A single arginine stands out on the helical surface studied here, at the edge of a run of leucines and across from a stretch rich in acidic and polar side chains. The surface belongs to a HEPN domain-containing protein from Acidianus, and the binder was an antibody Fv, edited step by step. All structures and outcomes below were computed, so they are plausible predictions that no experiment has checked.

The target, possibly one domain of the full protein: MNTSSLASEFILRSLRNLKEAREAYDDGDKYYTLIRLNECLSNISNAILALYGVYLIEGDPISSLGYLIETRDLDEKSKSLILEIQELERNINVINYFDESSLKSPSVLARDKDLGSFLEKVTKIFEIVQNIFDEFHP

The starting Fv: VH: DVKLVESGGGLVKPGGSLKLSCAASGFAFRTRWMSWVRQTPEKRLEWVAIIEHDGSEKYYSDSVKGRFTISRDNAKNTLYLQMSSLKSEDTAMYYCTRLGVGAGGYFYIDYWGQGTSVTVSS VL: DIQMTQSPASLSASVGETVTITCRASGNIGSVVAWYQQKQGKSPQLLVYNANRLKDGVPSRFSGSGSGTQYSLKINSLQPEDFGSYYCQHYYSYPWTFGGGTKLEIK

Residues are numbered sequentially along each chain, not by an antibody scheme. Binder residues carry VH or VL, and the others belong to the target. The starting design had no reliable placement on the target.

The first step, VL Arg53→Tyr in CDR-L2, came out ahead in the prediction. The Fv now settled into a defined position, with the tyrosine lying against the target's Glu120 and hydrogen bonding to it. Removing a positive charge near Lys124 may have helped as much as adding the ring. This became the running best.

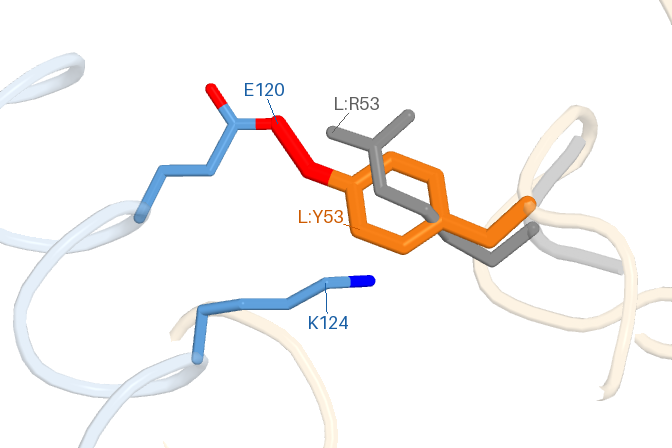
VL Arg53→Tyr near the target's Glu120 and Lys124, with the old side chain in gray, the new one in orange and target residues in blue. Only one of the repeated predictions is pictured each time, with dashes for its possible hydrogen bonds; the discussion ignores those that don't recur across predictions.

Next came VL Tyr49→Phe, a framework edit, and the modelled interaction got weaker. The tyrosine had made a hydrogen bond to Glu127, and with phenylalanine the Fv could no longer be placed with confidence. The two side chains differ only by a hydroxyl, which suggests that this polar contact was helping to hold the complex in position.

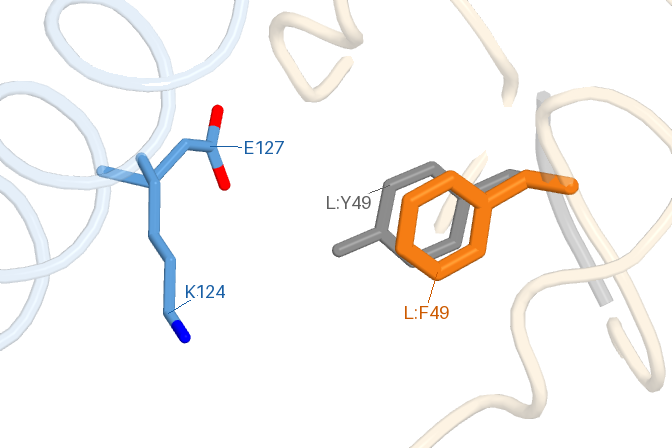
VL Tyr49→Phe with the target's Lys124 and Glu127.

VL Tyr49→Ile also ranked lower than the running best, and again the placement became uncertain. Like phenylalanine, isoleucine has nothing polar to offer Glu127 or Lys124, so a plain hydrocarbon seemed a poor match for this charged patch. The tyrosine stayed.

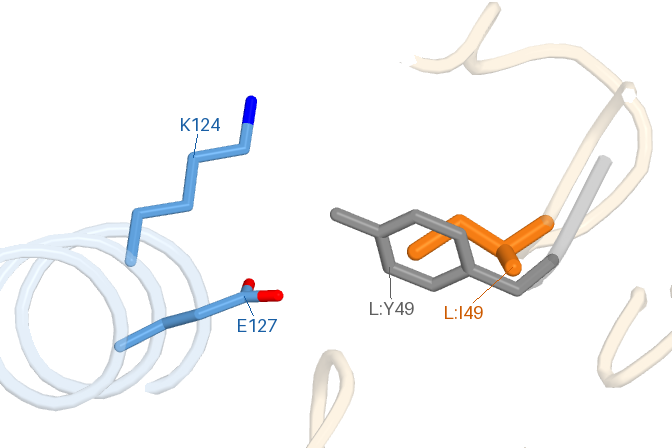
VL Tyr49→Ile beside the target's Lys124 and Glu127.

With VH Arg32→Leu in CDR-H1, the design fell far behind in the prediction. The arginine had formed a salt bridge with Asp134, hydrogen bonded to Gln130 and Asn131, and rested against Gln130. Leucine can supply neither the charge nor the hydrogen bonds, which probably explains why no dependable binding position remained.

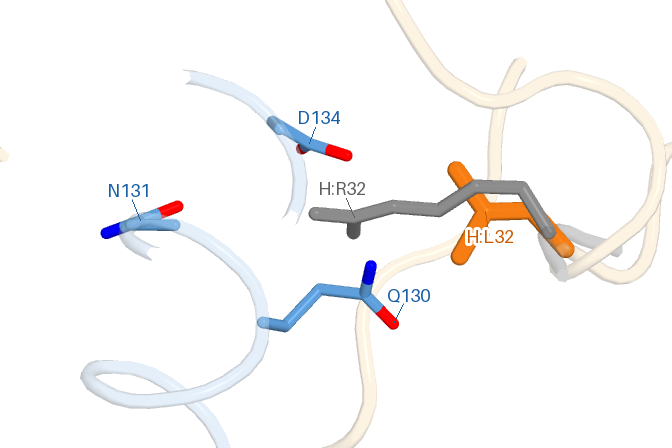
VH Arg32→Leu with the target's Gln130, Asn131 and Asp134.

The following step combined VH Arg30→Tyr/Arg32→Lys/Gly102→Lys/Gly105→Asp and ranked far lower, with no settled complex. Before it, VH Arg30 had hydrogen bonded to Ser4, while in CDR-H3 VH Gly102 only grazed Thr123 and Glu127 and VH Gly105 had no lasting contact. Lysine kept the charge at VH 32, though it lacks arginine's broad fan of hydrogen bond donors. With four edits at once, the blame could not be assigned to any one.

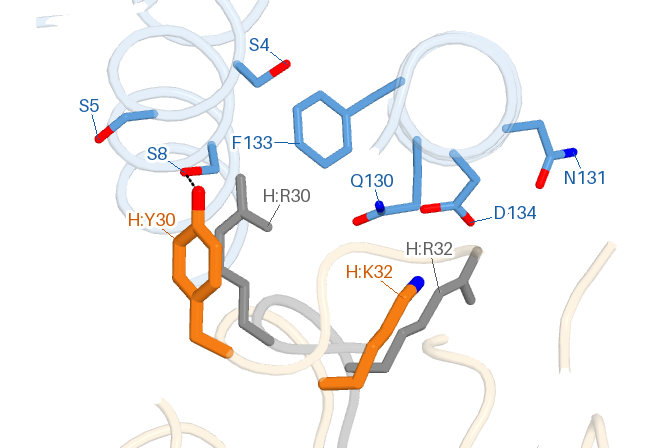
VH Arg32→Lys and Arg30→Tyr, with target residues including Ser4, Gln130, Asn131 and Asp134.

VH Gly105→Tyr, made alone, left the modelled interaction much stronger. Where glycine had offered no side chain, the ring lay across Leu15, Leu18, Lys19 and Arg22. The leucines and the long hydrocarbon stems of lysine and arginine make a good bed for an aromatic ring, and covering it was the likely source of the gain.

Other contacts shifted too. VH Glu57 gained a salt bridge with Lys19, the backbone of VH Ala103 hydrogen bonded to Arg22, and VH Arg30 switched its hydrogen bond from Ser4 to Ser8. This design became the running best.

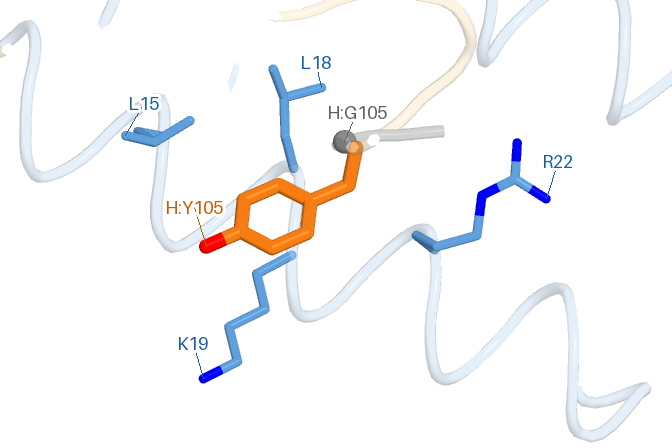
VH Gly105→Tyr with the target's Leu15, Leu18, Lys19 and Arg22.

VH Arg30→His left the ranking about where it was. Histidine made the same hydrogen bond to Ser8, so neither the length nor the full charge of arginine appeared necessary here. The edit was not kept.

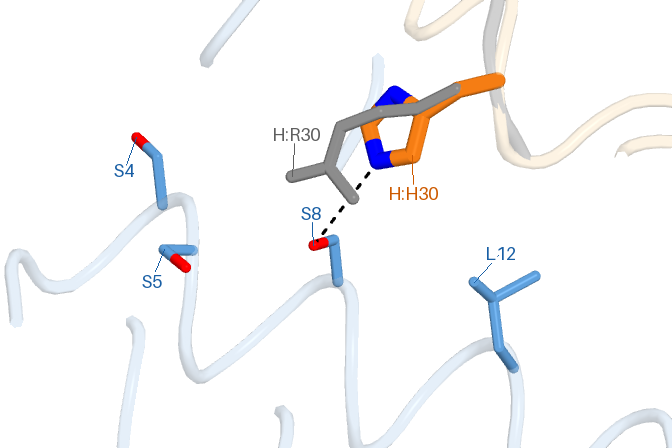
VH Arg30→His near the target's Ser4, Ser5, Ser8 and Leu12.

A combination of VH Tyr105→Glu/Phe107→Val/Tyr108→Val with VL Tyr49→Trp came out far behind in the prediction, and the Fv lost its defined position. VH Tyr105 had covered the leucine patch, whereas VH Phe107 had only brushed Leu15. VH Tyr108 and VL Tyr49 had both leaned on Glu127 and hydrogen bonded to it, and VL Tyr49 had also bonded to Lys124. The step thus disturbed both the oily and the charged parts of the interface, and their shares of the loss could not be separated.

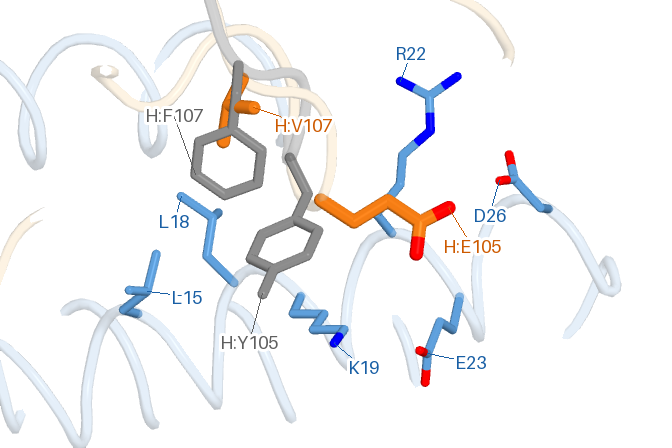
VH Tyr105→Glu and Phe107→Val, with target residues including Leu15, Leu18, Lys19 and Arg22.

VL Asp56→Ser in CDR-L2 made no real difference to the prediction. Neither side chain held a steady contact with the target, so there was little to gain or lose, and the aspartate stayed.

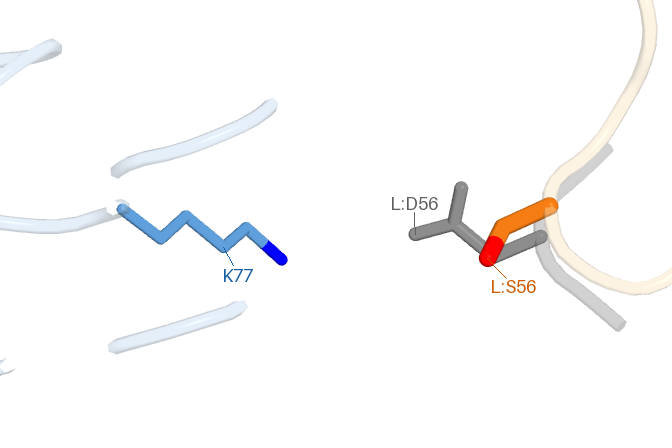
VL Asp56→Ser with the target's Lys77.

Then VH Arg30→Ile/Thr31→Leu/Ala103→Asn arrived together with VL Tyr49→Glu, and the design ranked higher. VH Ile30 gave up the bond to Ser8 and made no regular contact. VH Thr31 had touched Leu12 and hydrogen bonded to Gln130; the leucine instead nestled among Ser8, Ile11, Leu12 and Phe133, a largely hydrophobic cluster. VH Asn103 kept the backbone hydrogen bond to Arg22 and added one from its side chain.

VL Glu49 traded the tyrosine's contacts for a salt bridge with Lys124, at the price of sitting near the like-charged Glu127. Unlike phenylalanine or isoleucine, it still had a polar group for this patch. Elsewhere, the backbone of VH Val101 gained a hydrogen bond to Glu127, and VH Asp110 came close to that same acid. VH Phe27 left Asp134, and VH Arg32 lost its packing against Gln130 and its bond to Asn131. No edit could be credited individually, and all four passed into the running best.

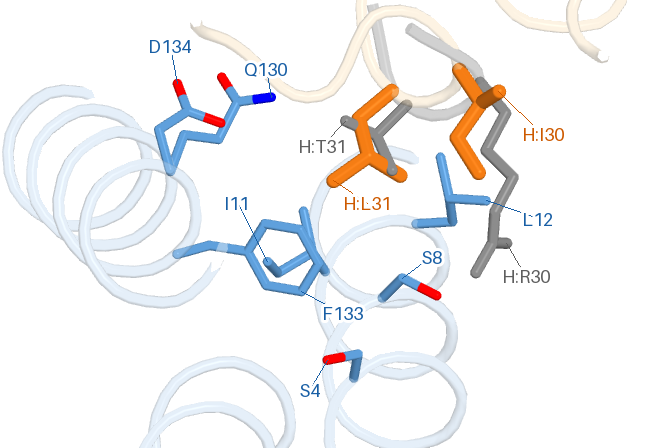
VH Thr31→Leu and Arg30→Ile, with target residues including Ser8, Ile11, Leu12, Gln130 and Phe133.

After VH Gly104→Gln, the modelled interaction was much weaker. The glycine backbone had hydrogen bonded to Thr123. Glutamine instead bonded to Arg22 and lay against Arg22 and Leu119, while VH Asn103 lost its own bonds to Arg22. VH Phe27 and VH Arg32 recovered the contacts they had just lost, but that did not compensate. A side chain here probably forced the loop out of a close fit that glycine allowed, so the glycine was retained.

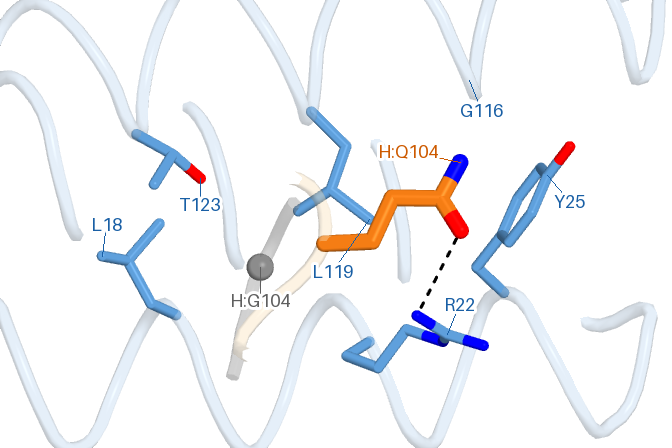
VH Gly104→Gln, with target residues including Arg22, Leu119 and Thr123.

VH Tyr108→Leu came out behind in the prediction. The tyrosine had both pressed against Glu127 and hydrogen bonded to it, whereas leucine hardly reached it. The backbone bond from VH Val101 to Glu127 disappeared as well, although VH Arg32 regained contacts with Gln130 and Asn131. As at VL 49 earlier, a nonpolar replacement seemed to serve this glutamate poorly.

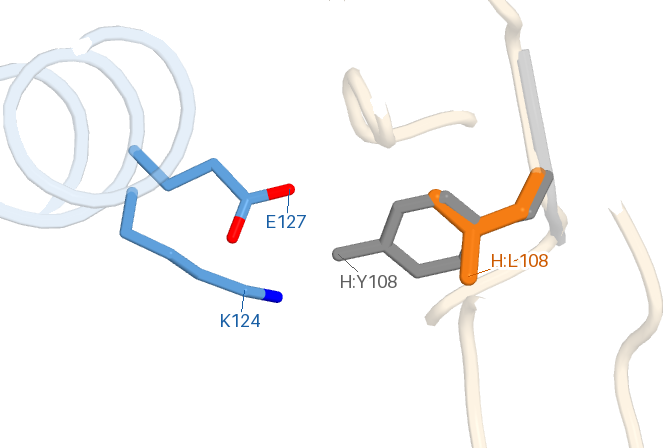
VH Tyr108→Leu with the target's Lys124 and Glu127.

VH Asn103→Tyr ranked lower too. The backbone bond to Arg22 survived, but the side-chain bond gave way to packing against Glu120, and VH Val101 came off Thr123. Contacts gained by VH Leu31 and VH Arg32 around Gln130 did not make up the difference. The bulky ring may have nudged CDR-H3 out of its seat, and asparagine remained.

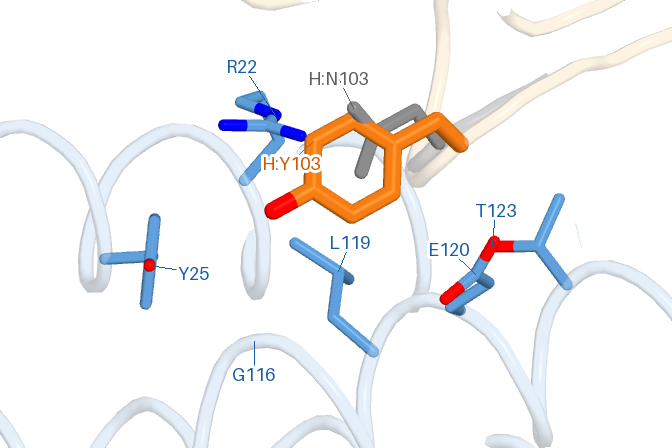
VH Asn103→Tyr, with target residues including Arg22, Glu120 and Thr123.

Combining VH Arg98→Val/Gly100→Tyr/Gly104→Ser with VL Glu49→Met put the design far behind in the prediction, without a trustworthy placement. VH Arg98 had made only glancing contact with Asn131 and Asp134, as had VH Gly100 with Glu127. The step also replaced the glycine bonded to Thr123 and removed the charge paired with Lys124. Crowding of the loop and loss of that salt bridge were both plausible causes, but neither was tested alone here.

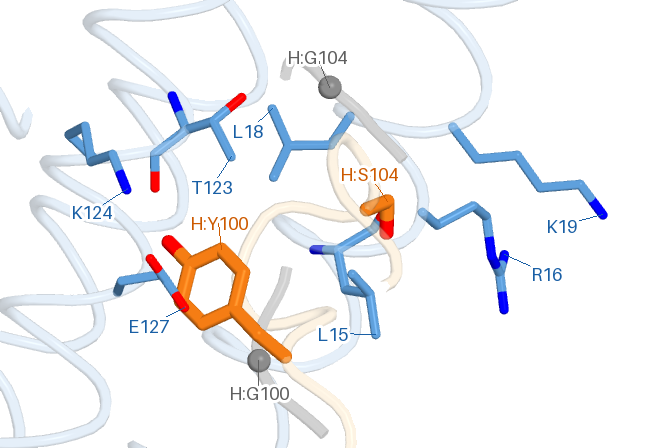
VH Gly104→Ser and Gly100→Tyr laid onto the earlier design's pose, with target residues including Leu15, Thr123 and Glu127.

VL Tyr53→Asp came out roughly level in the prediction. By this point the tyrosine rested on Lys124, and aspartate kept that contact while adding a salt bridge. The contacts do not explain why the extra pairing brought no gain, and the tyrosine was kept.

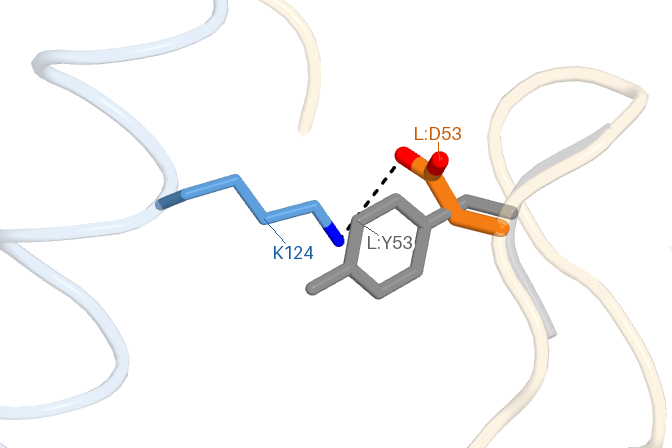
VL Tyr53→Asp with the target's Lys124.

The best design overall therefore carried VH Arg30→Ile/Thr31→Leu/Ala103→Asn/Gly105→Tyr and VL Tyr49→Glu/Arg53→Tyr. It ranked far higher than the start and had a confidently predicted interface.

Its sequence: VH: DVKLVESGGGLVKPGGSLKLSCAASGFAFILRWMSWVRQTPEKRLEWVAIIEHDGSEKYYSDSVKGRFTISRDNAKNTLYLQMSSLKSEDTAMYYCTRLGVGNGYYFYIDYWGQGTSVTVSS VL: DIQMTQSPASLSASVGETVTITCRASGNIGSVVAWYQQKQGKSPQLLVENANYLKDGVPSRFSGSGSGTQYSLKINSLQPEDFGSYYCQHYYSYPWTFGGGTKLEIK

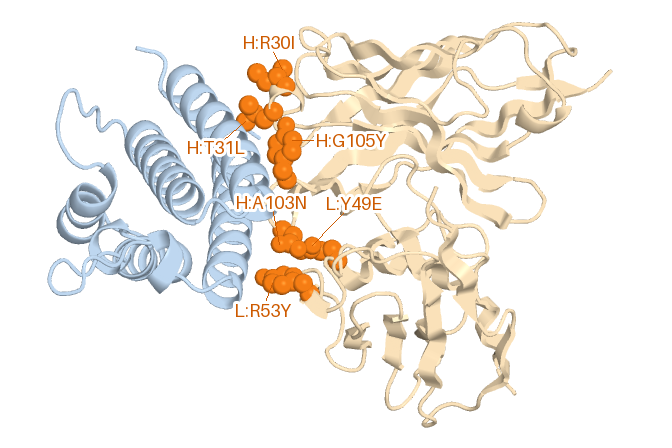
The whole final complex, with the target in pale blue, the binder in pale orange and the side chains that differ from the start as orange spheres.

The predictions favored a binder that covered the target's hydrophobic strip and met the charges along its edges with polar groups. The clearest gain came from an aromatic ring at VH 105, over Leu15, Leu18, Lys19 and Arg22. In the best design, VH Val101 extended that cover across Leu15, Thr123 and Phe126, VH Leu31 sat by Ile11, Leu12 and Phe133, and VH His53 and VH Ala28 touched Leu12 and Phe133 respectively. At Arg22, which VH Tyr106 also leaned on, a compact hydrogen bonding residue at VH 103 did better than tyrosine, and VH 104 did best as glycine.

On the charged side, the predictions preferred tyrosine at VH 108 for Glu127, a polar or acidic partner at VL 49, and tyrosine or aspartate over arginine at VL 53 near Lys124. VH 32 was best left as arginine, although its contacts had faded in the best design, while VH 30 and VL 56 looked tolerant. The changes to avoid were nonpolar replacements facing Lys124, Glu127 or Asp134, and added bulk at VH 103 and VH 104, even when it brought new contacts.